# An antibody Fv against ferrous iron transport protein A

The starting design was an antibody Fv that sat against helices and neighbouring loops of ferrous iron transport protein A from Bacillota. No experiment stands behind the binding labels here: structures and outcomes alike were computed.

Target sequence: MHHADTVTPENCHTHSAGGPRVPLSFVRAGKEATVQSVSGKDETKRFLGSLGLVEGAHVCVISEMNGDVIVKVKGTRVAISKSMARRVMTV

Starting design: VH: EVQLVESGGGLVQPGGSLRLSCAASGFTVRDYEMHWVRQAPGKGLEWVASINLEISSTSYADSVKGRFTISADTSKNTAYLQMNSLRAEDTAVYYCAREKELDYDDDYDDGDAIAYWGQGTLVTVSS VL: DIQMTQSPSSLSASVGDRVTITCRASQSIGNKLAWYQQKPGKAPKLLIYSASNLQSGVPSRFSGSRSGTDFTLTISSLQPEDFATYYCQQDDSYPDTFGQGTKVEIK

This is the structural model for those sequences.
């Protein structure tokens, strides 16, 4: 059984290649970003990887509040604290 | 202002127990990795334990595994080190410490360095 | 476990001297190396993080560098307040091991 994609919040399907390298916590709501790298010890990288946040992943930021983000990754919405989102570099 | 204040040190017999507390202010203990680092009299620094509540991770030095437990109480904004089965070699000043905040201008900074330290609390394990 | 071999264990120097302290990791740790200063009776103070980055409020006479698994802390012109013990620490993987320390003394 696969999880079919649900209706997304609209504006995250426009991908802007070659944008500046920024932490996920700085990506504005409605923007798509691609994970460039994940920083931290193995436990932190494994945690973020379990959420789908691995190099090359496409991430749509659904909402953002002071660096805390709700993102869509592989069709699943996840909440990521500012402290964890800051460890995910994007382009 | 980030502040860390340790308490709970004292004199204890071998085999005894103590609980150290680290009252934090200026930040929320859930948001940063917290550490205990100790220093035996006249000796160097030894990392003891770390806790990261965001990822439910604790880690311990081999010298304390099975005897010490790091924990935190978010409602009190306080980290703890429960020390059981104390030995003479556990005699040290115990520092509570917190990781630095990330520097976004540094591609290699992942925030793991320890930037904030308490004043330390002395634990003496002696007959 | 990653061993951090720090040298020298102590050195004597005069105000104005250039001082160099080295730390070698037993395996690759990238730039995951910090330097600390500790004065008697005080908590350690972070000087350098990520091998070469100066912590806020630390004087620019302090610098750090890396060559492979060899790391260097340099004080370009030693000041009276710099007489202290210096530690490196790797933060790549648990346990977060410290070097043995280098005591910098007045000559």
């Amino acid at each position: 059984m696969h999880h079919a994609d649900t209706v997304t919040p609209e504006n995250c399907h426009t991908h802007s290649a070659g944008g500046p390298r920024v932490p996920l916590s700085f990506v504005r709501a409605g923007k798509e970003a691609t994970v460039q790298s994940v920083s931290g010890k193995d436990e932190t990288k494994r945690f973020l990887g379990s959420l789908g946040l691995v190099e090359g992943a496409h991430v749509c930021v659904i909402s953002e509040m002071n660096g805390d983000v709700i993102v869509k990754v592989k069709g699943t919405r996840v909440a990521i604290s500012k402290s964890m989102a800051r460890r995910v570099m994007t382009v | 202002e980030v502040q860390l204040v340790e308490s709970g040190g004292g004199l204890v017999q071998p085999g005894g127990s103590l609980r150290l507390s680290c009252a934090a202010s200026g930040f929320t203990v859930r948001d940063y990795e917290m550490h205990w680092v100790r220093q035996a009299p006249g000796k160097g620094l030894e990392w003891v334990a770390s806790i990261n509540l965001e990822i439910s991770s604790t880690s311990y030095a081999d010298s304390v595994k099975g005897r010490f437990t790091i924990s935190a109480d978010t409602s009190k904004n306080t980290a703890y080190l429960q020390m059981n089965s104390l030995r003479a070699e556990d005699t040290a000043v115990y520092y509570c410490a917190r990781e630095k905040e990330l520097d976004y201008d540094d591609d290699y900074d992942d925030g793991d360095a320890i930037a904030y330290w308490g004043q330390g609390t002395l634990v003496t394990v002696s007959s | 476990d990653i061993q951090m071999t720090q040298s020298p264990s102590s050195l004597s120097a005069s105000v104005g001297d250039r001082v160099t302290i080295t730390c070698r990791a037993s395996q690759s740790i990238g730039n995951k190396l910090a330097w600390y200063q500790q004065k008697p009776g005080k908590a350690p103070k972070l000087l350098i993080y990520s091998a070469s980055n100066l912590q806020s409020g630390v004087p620019s006479r302090f610098s750090g560098s890396r060559s492979g698994t060899d790391f260097t802390l340099t004080i370009s012109s030693l000041q009276p307040e710099d007489f202290a013990t210096y530690y490196c620490q790797q933060d790549d993987s648990y346990p977060d091991t410290f070097g043995q320390g280098t005591k910098v003394e007045i000559k």

Numbering runs sequentially along each chain, without an antibody numbering scheme. Heavy-chain E54 and I55, in CDR-H2, lay against target M84. The long CDR-H3 spread over target P23, F26 and R86, with heavy-chain E99 and D112 forming salt bridges to target R87. In CDR-L3, light-chain Y94 and D96 met target K41. Each design was built from, and compared with, the best so far, called the parent sequence.

## The CDR-H2 and CDR-H3 contacts

The first design made heavy-chain changes of E to D at position 54, I to L at 55, E to N at 99 and Y to L at 104. Predicted binding was weaker. Heavy-chain N99 lacked the charge to pair with target R87, L55 kept only target M84, and L104 no longer reached target R86. Together, these losses probably outweighed a new hydrogen bond from heavy-chain D54 to target S83.

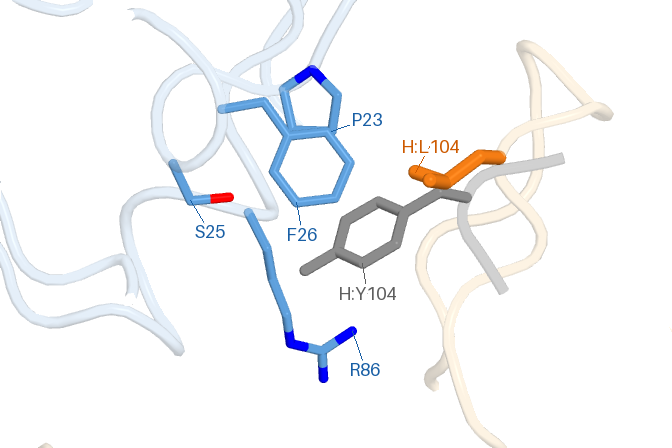
Heavy-chain Y to L at position 104 near target P23, F26 and R86, with the old side chain gray, the new one orange and target residues blue. In every panel, a dashed line is a polar contact in that particular model; a bond that most other predictions lack is treated as absent in the text.

The next design combined heavy-chain E to T at position 54 and D to L at 110 with light-chain D to E at 92 and Y to E at 94. Predicted binding was essentially unchanged. Heavy-chain T54 lost the hydrogen bond to target S81. Light-chain E94 gained a salt bridge to target K41, but the new glutamates lay beside acidic target D42 and E43, so attraction and repulsion may have cancelled.

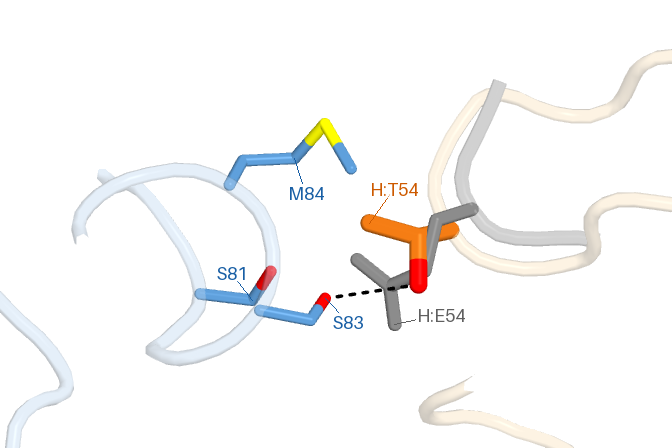
Heavy-chain E to T at position 54, beside target S81, S83 and M84.

With heavy-chain I to T at position 55 and L to F at 102, plus light-chain D to G at 92, predicted affinity held steady. The smaller heavy-chain T55 retained only target M84, while F102 left target R86 and R87 for M89. New backbone hydrogen bonds from CDR-L3 to target K41, D42 and E43 may have compensated.

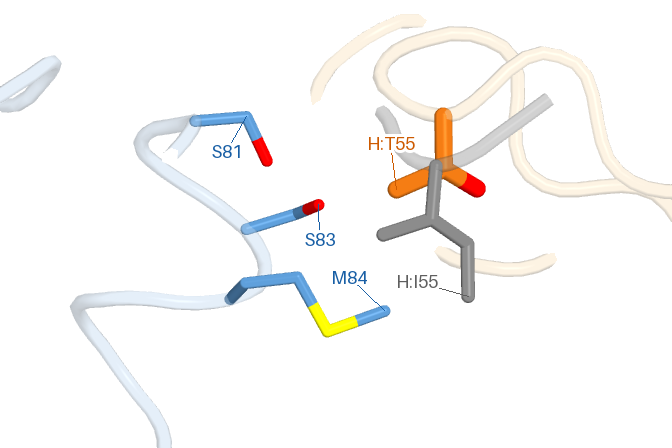
Heavy-chain I to T at position 55 near target S81 and M84, with the old binder laid onto the new pose.

Heavy-chain S to F at position 57 and Y to K at 104 came with light-chain D to Q at 91 and Y to I at 94. This design was less likely to bind, by the model. No reliable pose emerged, so its contacts could not be read. A lysine replacing the ring beside target R86 could have introduced repulsion, though that change was not isolated.

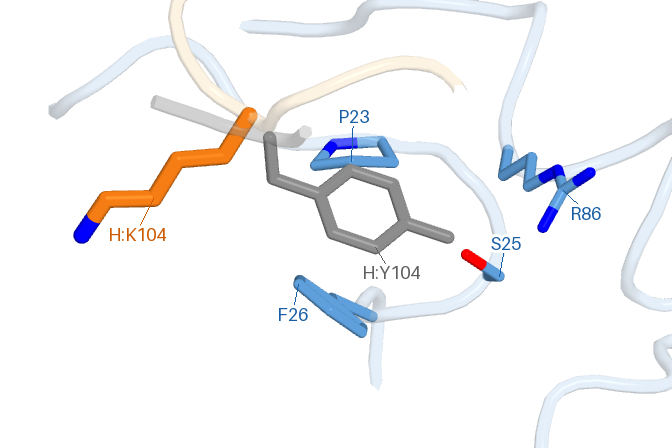
Heavy-chain Y to K at position 104, with target P23, F26 and R86.

## Around target K41 and E43

Light-chain changes of D to Q at position 91, D to M at 92 and S to A at 93 reduced predicted binding. The original residues had only grazed target K41, and their replacements added no firm contact. Heavy-chain D110 also slipped off target S39, but such small differences did not clearly explain the result.

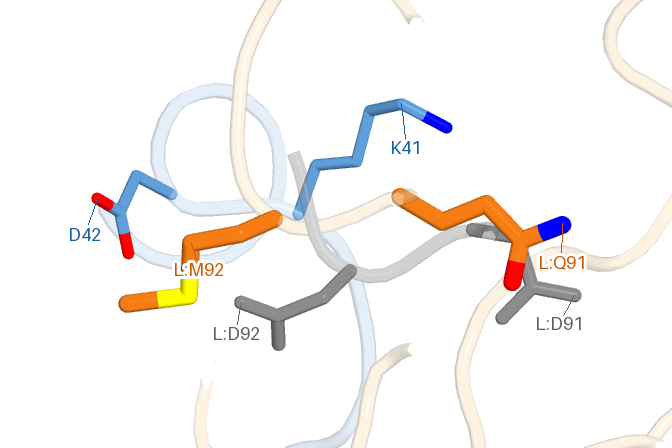
Light-chain D to Q at position 91 and D to M at 92, near target K41 and D42.

Another design took heavy-chain I to A at position 55 and Y to G at 104, with light-chain D to E at 96. Predicted affinity stayed about level. Heavy-chain A55 kept only target F47, and G104 scarcely reached target F26. However, the pose shifted, heavy-chain E54 moved against target F47, and light-chain E96 both paired with and packed against target K41. The rearrangement may have offset the lost side chains.

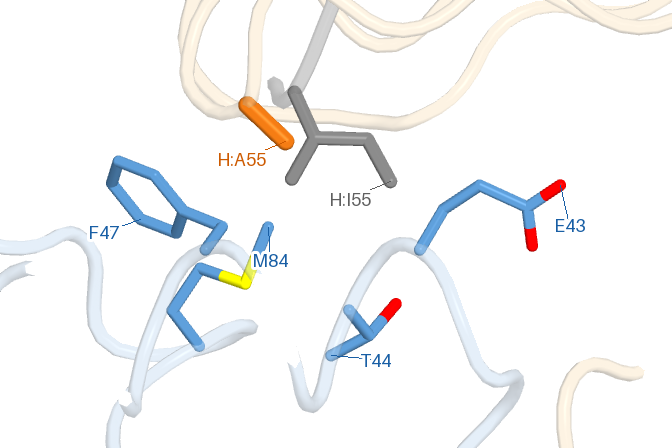
Heavy-chain I to A at position 55, among target E43, T44, F47 and M84.

Heavy-chain D to P at position 110 was joined by light-chain Y to F at 94 and D to L at 96. Predicted binding was stronger, and this design became the parent sequence. Light-chain L96 traded a salt bridge for packing against target K41, whose long hydrocarbon stem suits nonpolar neighbours, and F94 kept the old ring's contacts. Heavy-chain P110 lost a backbone hydrogen bond to target R87, but heavy-chain D112 picked up the charge of target K41, and D109 paired with target K45. The benefit may have come from this redistribution as a whole.

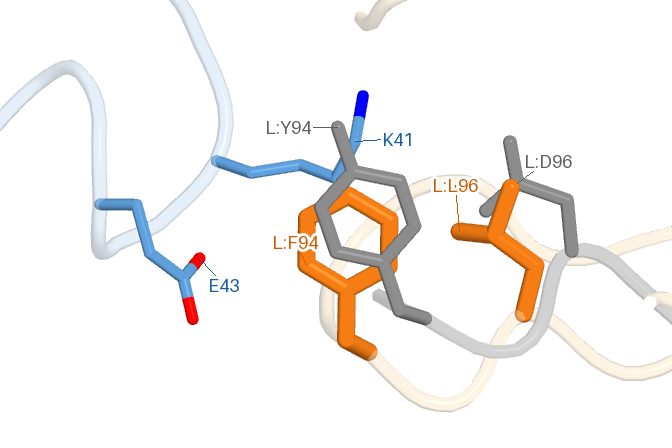
Light-chain Y to F at position 94 and D to L at 96, beside target K41 and E43.

Heavy-chain S to Y at position 57 and D to Q at 112 left predicted binding much the same. The neutral heavy-chain Q112 gave up salt bridges to target K41 and R87. Heavy-chain Y57 reached target E43, packing and hydrogen bonding where serine had hardly touched, which plausibly balanced the loss.

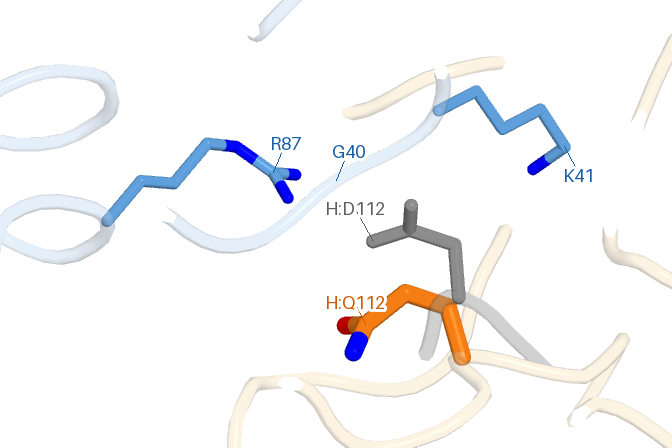
Heavy-chain D to Q at position 112, near target G40, K41 and R87.

## The surfaces at target R86 and D42

Heavy-chain L to P at position 102, Y to F at 104 and Y to F at 108 were combined with light-chain K to Y at 32. Predicted affinity fell sharply. In the parent sequence, these heavy-chain residues had covered target P23, F26, S37, R86 and R87. The new design had no dependable pose, leaving the cause unresolved.

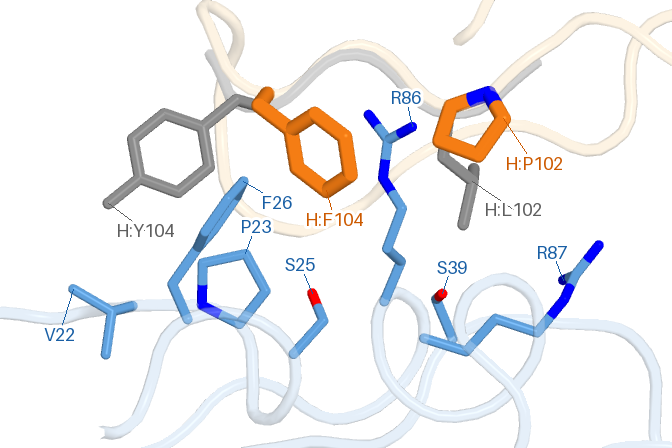
Heavy-chain Y to F at position 104 and L to P at 102 near target P23, F26, R86 and R87, with the variant laid onto the earlier design's pose.

The following design made heavy-chain changes of E to V at position 54, S to H at 59, L to P at 102 and Y to F at 108. Predicted binding improved, and all were carried into the parent sequence. Heavy-chain V54 replaced hydrogen bonding with packing at target S81, and H59 reached far enough to hydrogen bond to target E43. Heavy-chain P102 rested on target R86, F108 moved from target S37 to the more hydrophobic M89, and D31 gained a salt bridge to target K82. The changes at 102 and 108 were thus tolerable, casting suspicion on the preceding design's other changes.

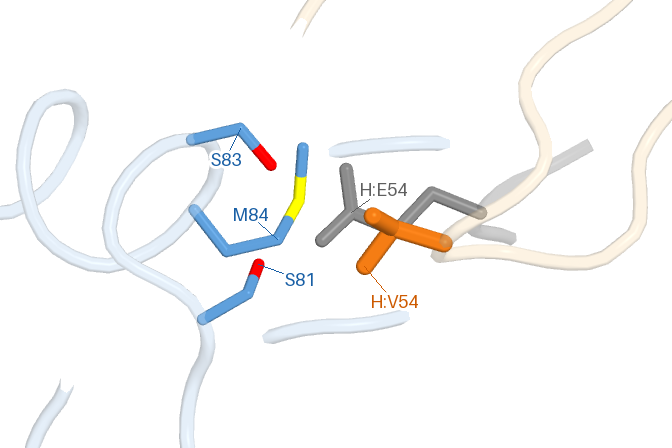
Heavy-chain E to V at position 54, beside target S81, S83 and M84.

After heavy-chain D to G at position 106 and light-chain D to K at 92, predicted affinity rose, and both changes entered the parent sequence. Each replaced an aspartate that had made little contact. Heavy-chain G106 formed a backbone hydrogen bond to target R21, perhaps helped by glycine's flexibility. Light-chain K92 engaged target D42 through packing, a backbone hydrogen bond and a salt bridge, supplying the opposite charge that aspartate could not. Heavy-chain D112 also regained a salt bridge to target K41 that had lapsed in the previous design.

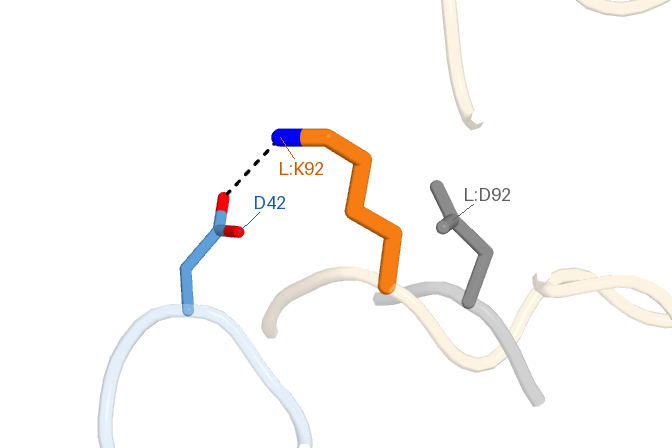
Light-chain D to K at position 92, beside target D42.

Heavy-chain Y to N at position 32, Y to K at 104 and D to W at 112, with light-chain D to S at 91, were predicted to destabilize the complex severely. No trustworthy pose was found. The changes removed aromatic partners of target R86 and put a bulky, uncharged ring where aspartate had bridged target K41 and R87, and any of these could have contributed.

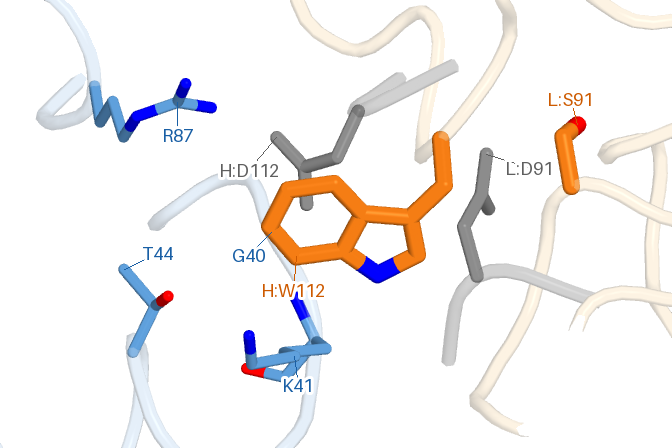
Heavy-chain D to W at position 112 and light-chain D to S at 91, near target G40, K41 and R87.

A further design carried heavy-chain D to S at position 31, V to E at 54 and H to S at 59, plus light-chain K to L at 92. Predicted binding was reduced. Heavy-chain S31 and light-chain L92 kept their backbone hydrogen bonds but lost salt bridges to target K82 and D42, respectively. Heavy-chain S59 fell short of target E43. The restored hydrogen bond from heavy-chain E54 to target S81 apparently could not compensate.

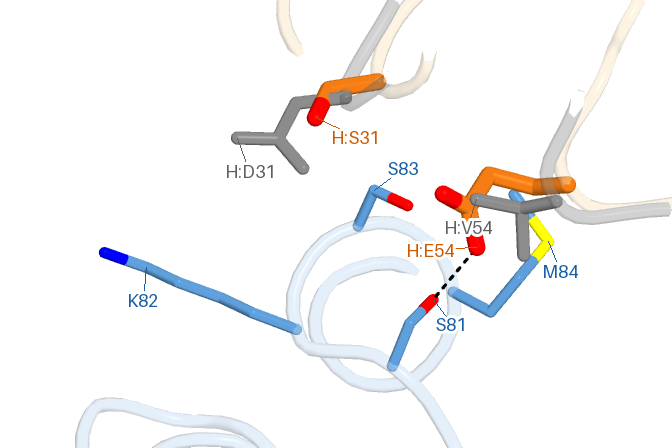
Heavy-chain V to E at position 54 and D to S at 31, near target S81, K82 and M84.

## The basic patches at target K82, R87 and K41

Heavy-chain D to K at position 31 and V to I at 54 accompanied light-chain K to R at 32 and F to L at 94. Predicted binding was far weaker. The light-chain replacements kept their contacts and added packing. Heavy-chain K31, however, lost the salt bridge to target K82, and heavy-chain Y32 came off target R86. Reversing a charge beside this basic helix was a plausible cause, though not a proven one.

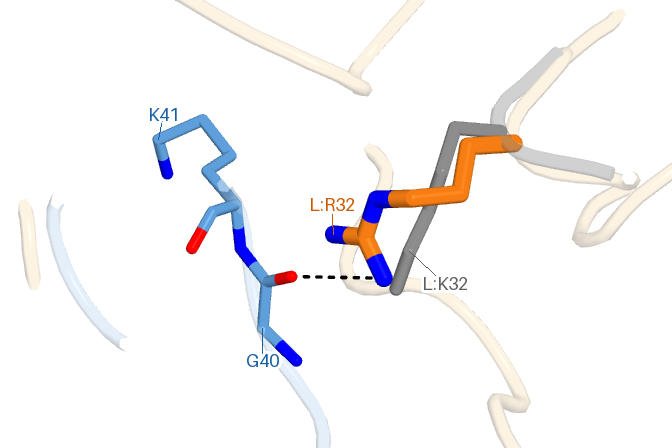
Light-chain K to R at position 32, beside target G40 and K41.

With heavy-chain Y to D at position 104 and F to I at 108, and light-chain L to F at 96, predicted affinity dropped steeply. Heavy-chain F108 had lain across target R87, V88 and M89, whereas I108 found no stable contact. Heavy-chain D104 paired with target R86, but heavy-chain D31 and Y32 lost hold of that arginine. Light-chain F96 still packed against target K41, suggesting that the trouble lay in the heavy chain.

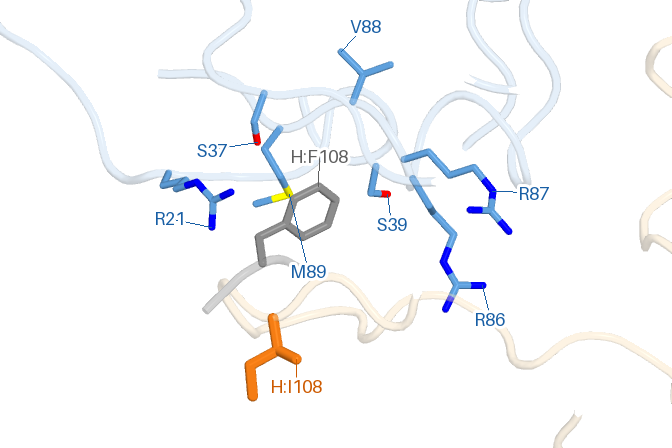
Heavy-chain F to I at position 108, near target R87, V88 and M89.

Heavy-chain Y to F at position 104 and D to E at 112, together with light-chain D to S at 91, made the design much less likely to bind, by the model. Heavy-chain F104 lacked the hydroxyl for hydrogen bonding to the target R86 backbone and moved from target P23 toward S39, R87 and M89. The longer heavy-chain E112 kept target R87 but lost K41. These chemically modest changes seemed to have rearranged CDR-H3.

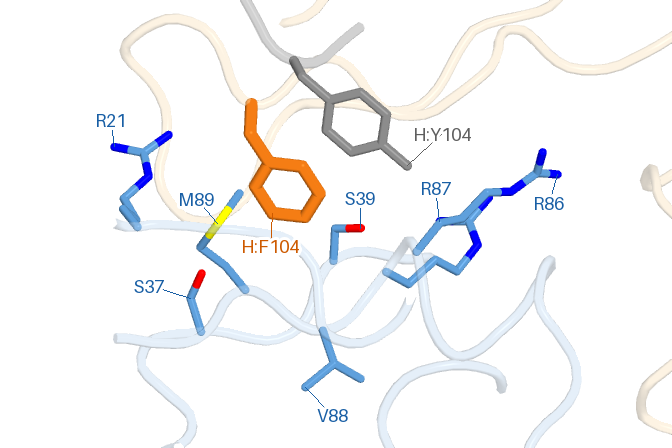
Heavy-chain Y to F at position 104, with target R21, S39, R86, R87 and M89.

Light-chain F to D at position 94 and L to D at 96 made little difference to predicted binding, and the parent sequence was retained. Both aspartates exchanged packing for salt bridges with target K41, although light-chain D94 also lay near the like charge of target E43. The lysine appeared to accept either nonpolar or acidic partners.

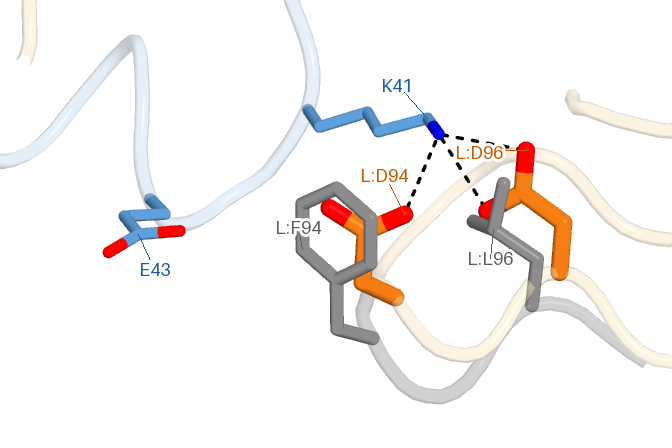
Light-chain F to D at position 94 and L to D at 96, beside target K41 and E43.

Heavy-chain changes of E to K at position 33, P to Q at 102, G to D at 106 and D to E at 112 greatly reduced predicted binding. The model could not settle on a pose. Heavy-chain E33 and D112 had both paired with target K41, so reversing one and lengthening the other may have disrupted that site.

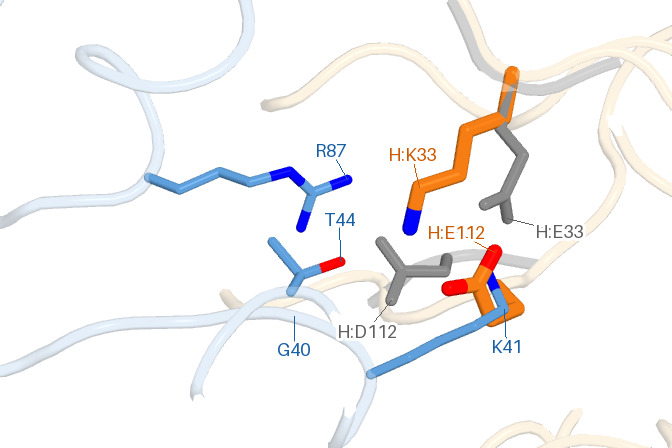
Heavy-chain D to E at position 112 and E to K at 33 near target K41 and R87, with the variant laid onto the earlier design's pose.

## The assembled interface

The best design overall was the one that introduced heavy-chain G106 and light-chain K92. It also carried heavy-chain V54, H59, P102, F108 and P110 and light-chain F94 and L96. Its interface was modelled with confidence, and its predicted binding was far stronger than that of the starting design.

Final design: VH: EVQLVESGGGLVQPGGSLRLSCAASGFTVRDYEMHWVRQAPGKGLEWVASINLVISSTHYADSVKGRFTISADTSKNTAYLQMNSLRAEDTAVYYCAREKEPDYDGDFDPGDAIAYWGQGTLVTVSS VL: DIQMTQSPSSLSASVGDRVTITCRASQSIGNKLAWYQQKPGKAPKLLIYSASNLQSGVPSRFSGSRSGTDFTLTISSLQPEDFATYYCQQDKSFPLTFGQGTKVEIK

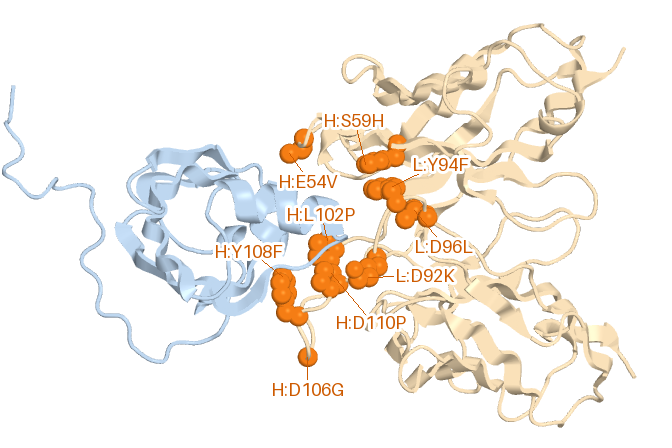
The whole final complex, with the target pale blue, the binder pale orange and side chains that differ from the start as orange spheres.

The predictions favored charges matched to the target: acidic heavy-chain residues at 31 for target K82, at 33 and 112 for target K41, and at 99 and 112 for target R87, with light-chain lysine at 92 for target D42. Target E43 suited a hydrogen-bonding side chain long enough to reach it, such as heavy-chain H59.

They also favored aromatic cover, from heavy-chain Y32 and Y104 around target R86 and P23 and from heavy-chain F108 across target R87 to M89. Compact heavy-chain V54, P102 and G106 fitted beside target S81, R86 and R21, respectively. Heavy-chain 55 tolerated smaller residues, and light-chain 94 and 96 could be nonpolar or acidic.

The predictions argued against lysine at heavy-chain 31, 33 or 104, glutamate or tryptophan at 112, and loss of the ring at 108. Replacing heavy-chain Y104 accompanied weaker predicted binding except when glycine came with a shifted pose. Because changes always came in groups, these preferences remained inferences about combinations.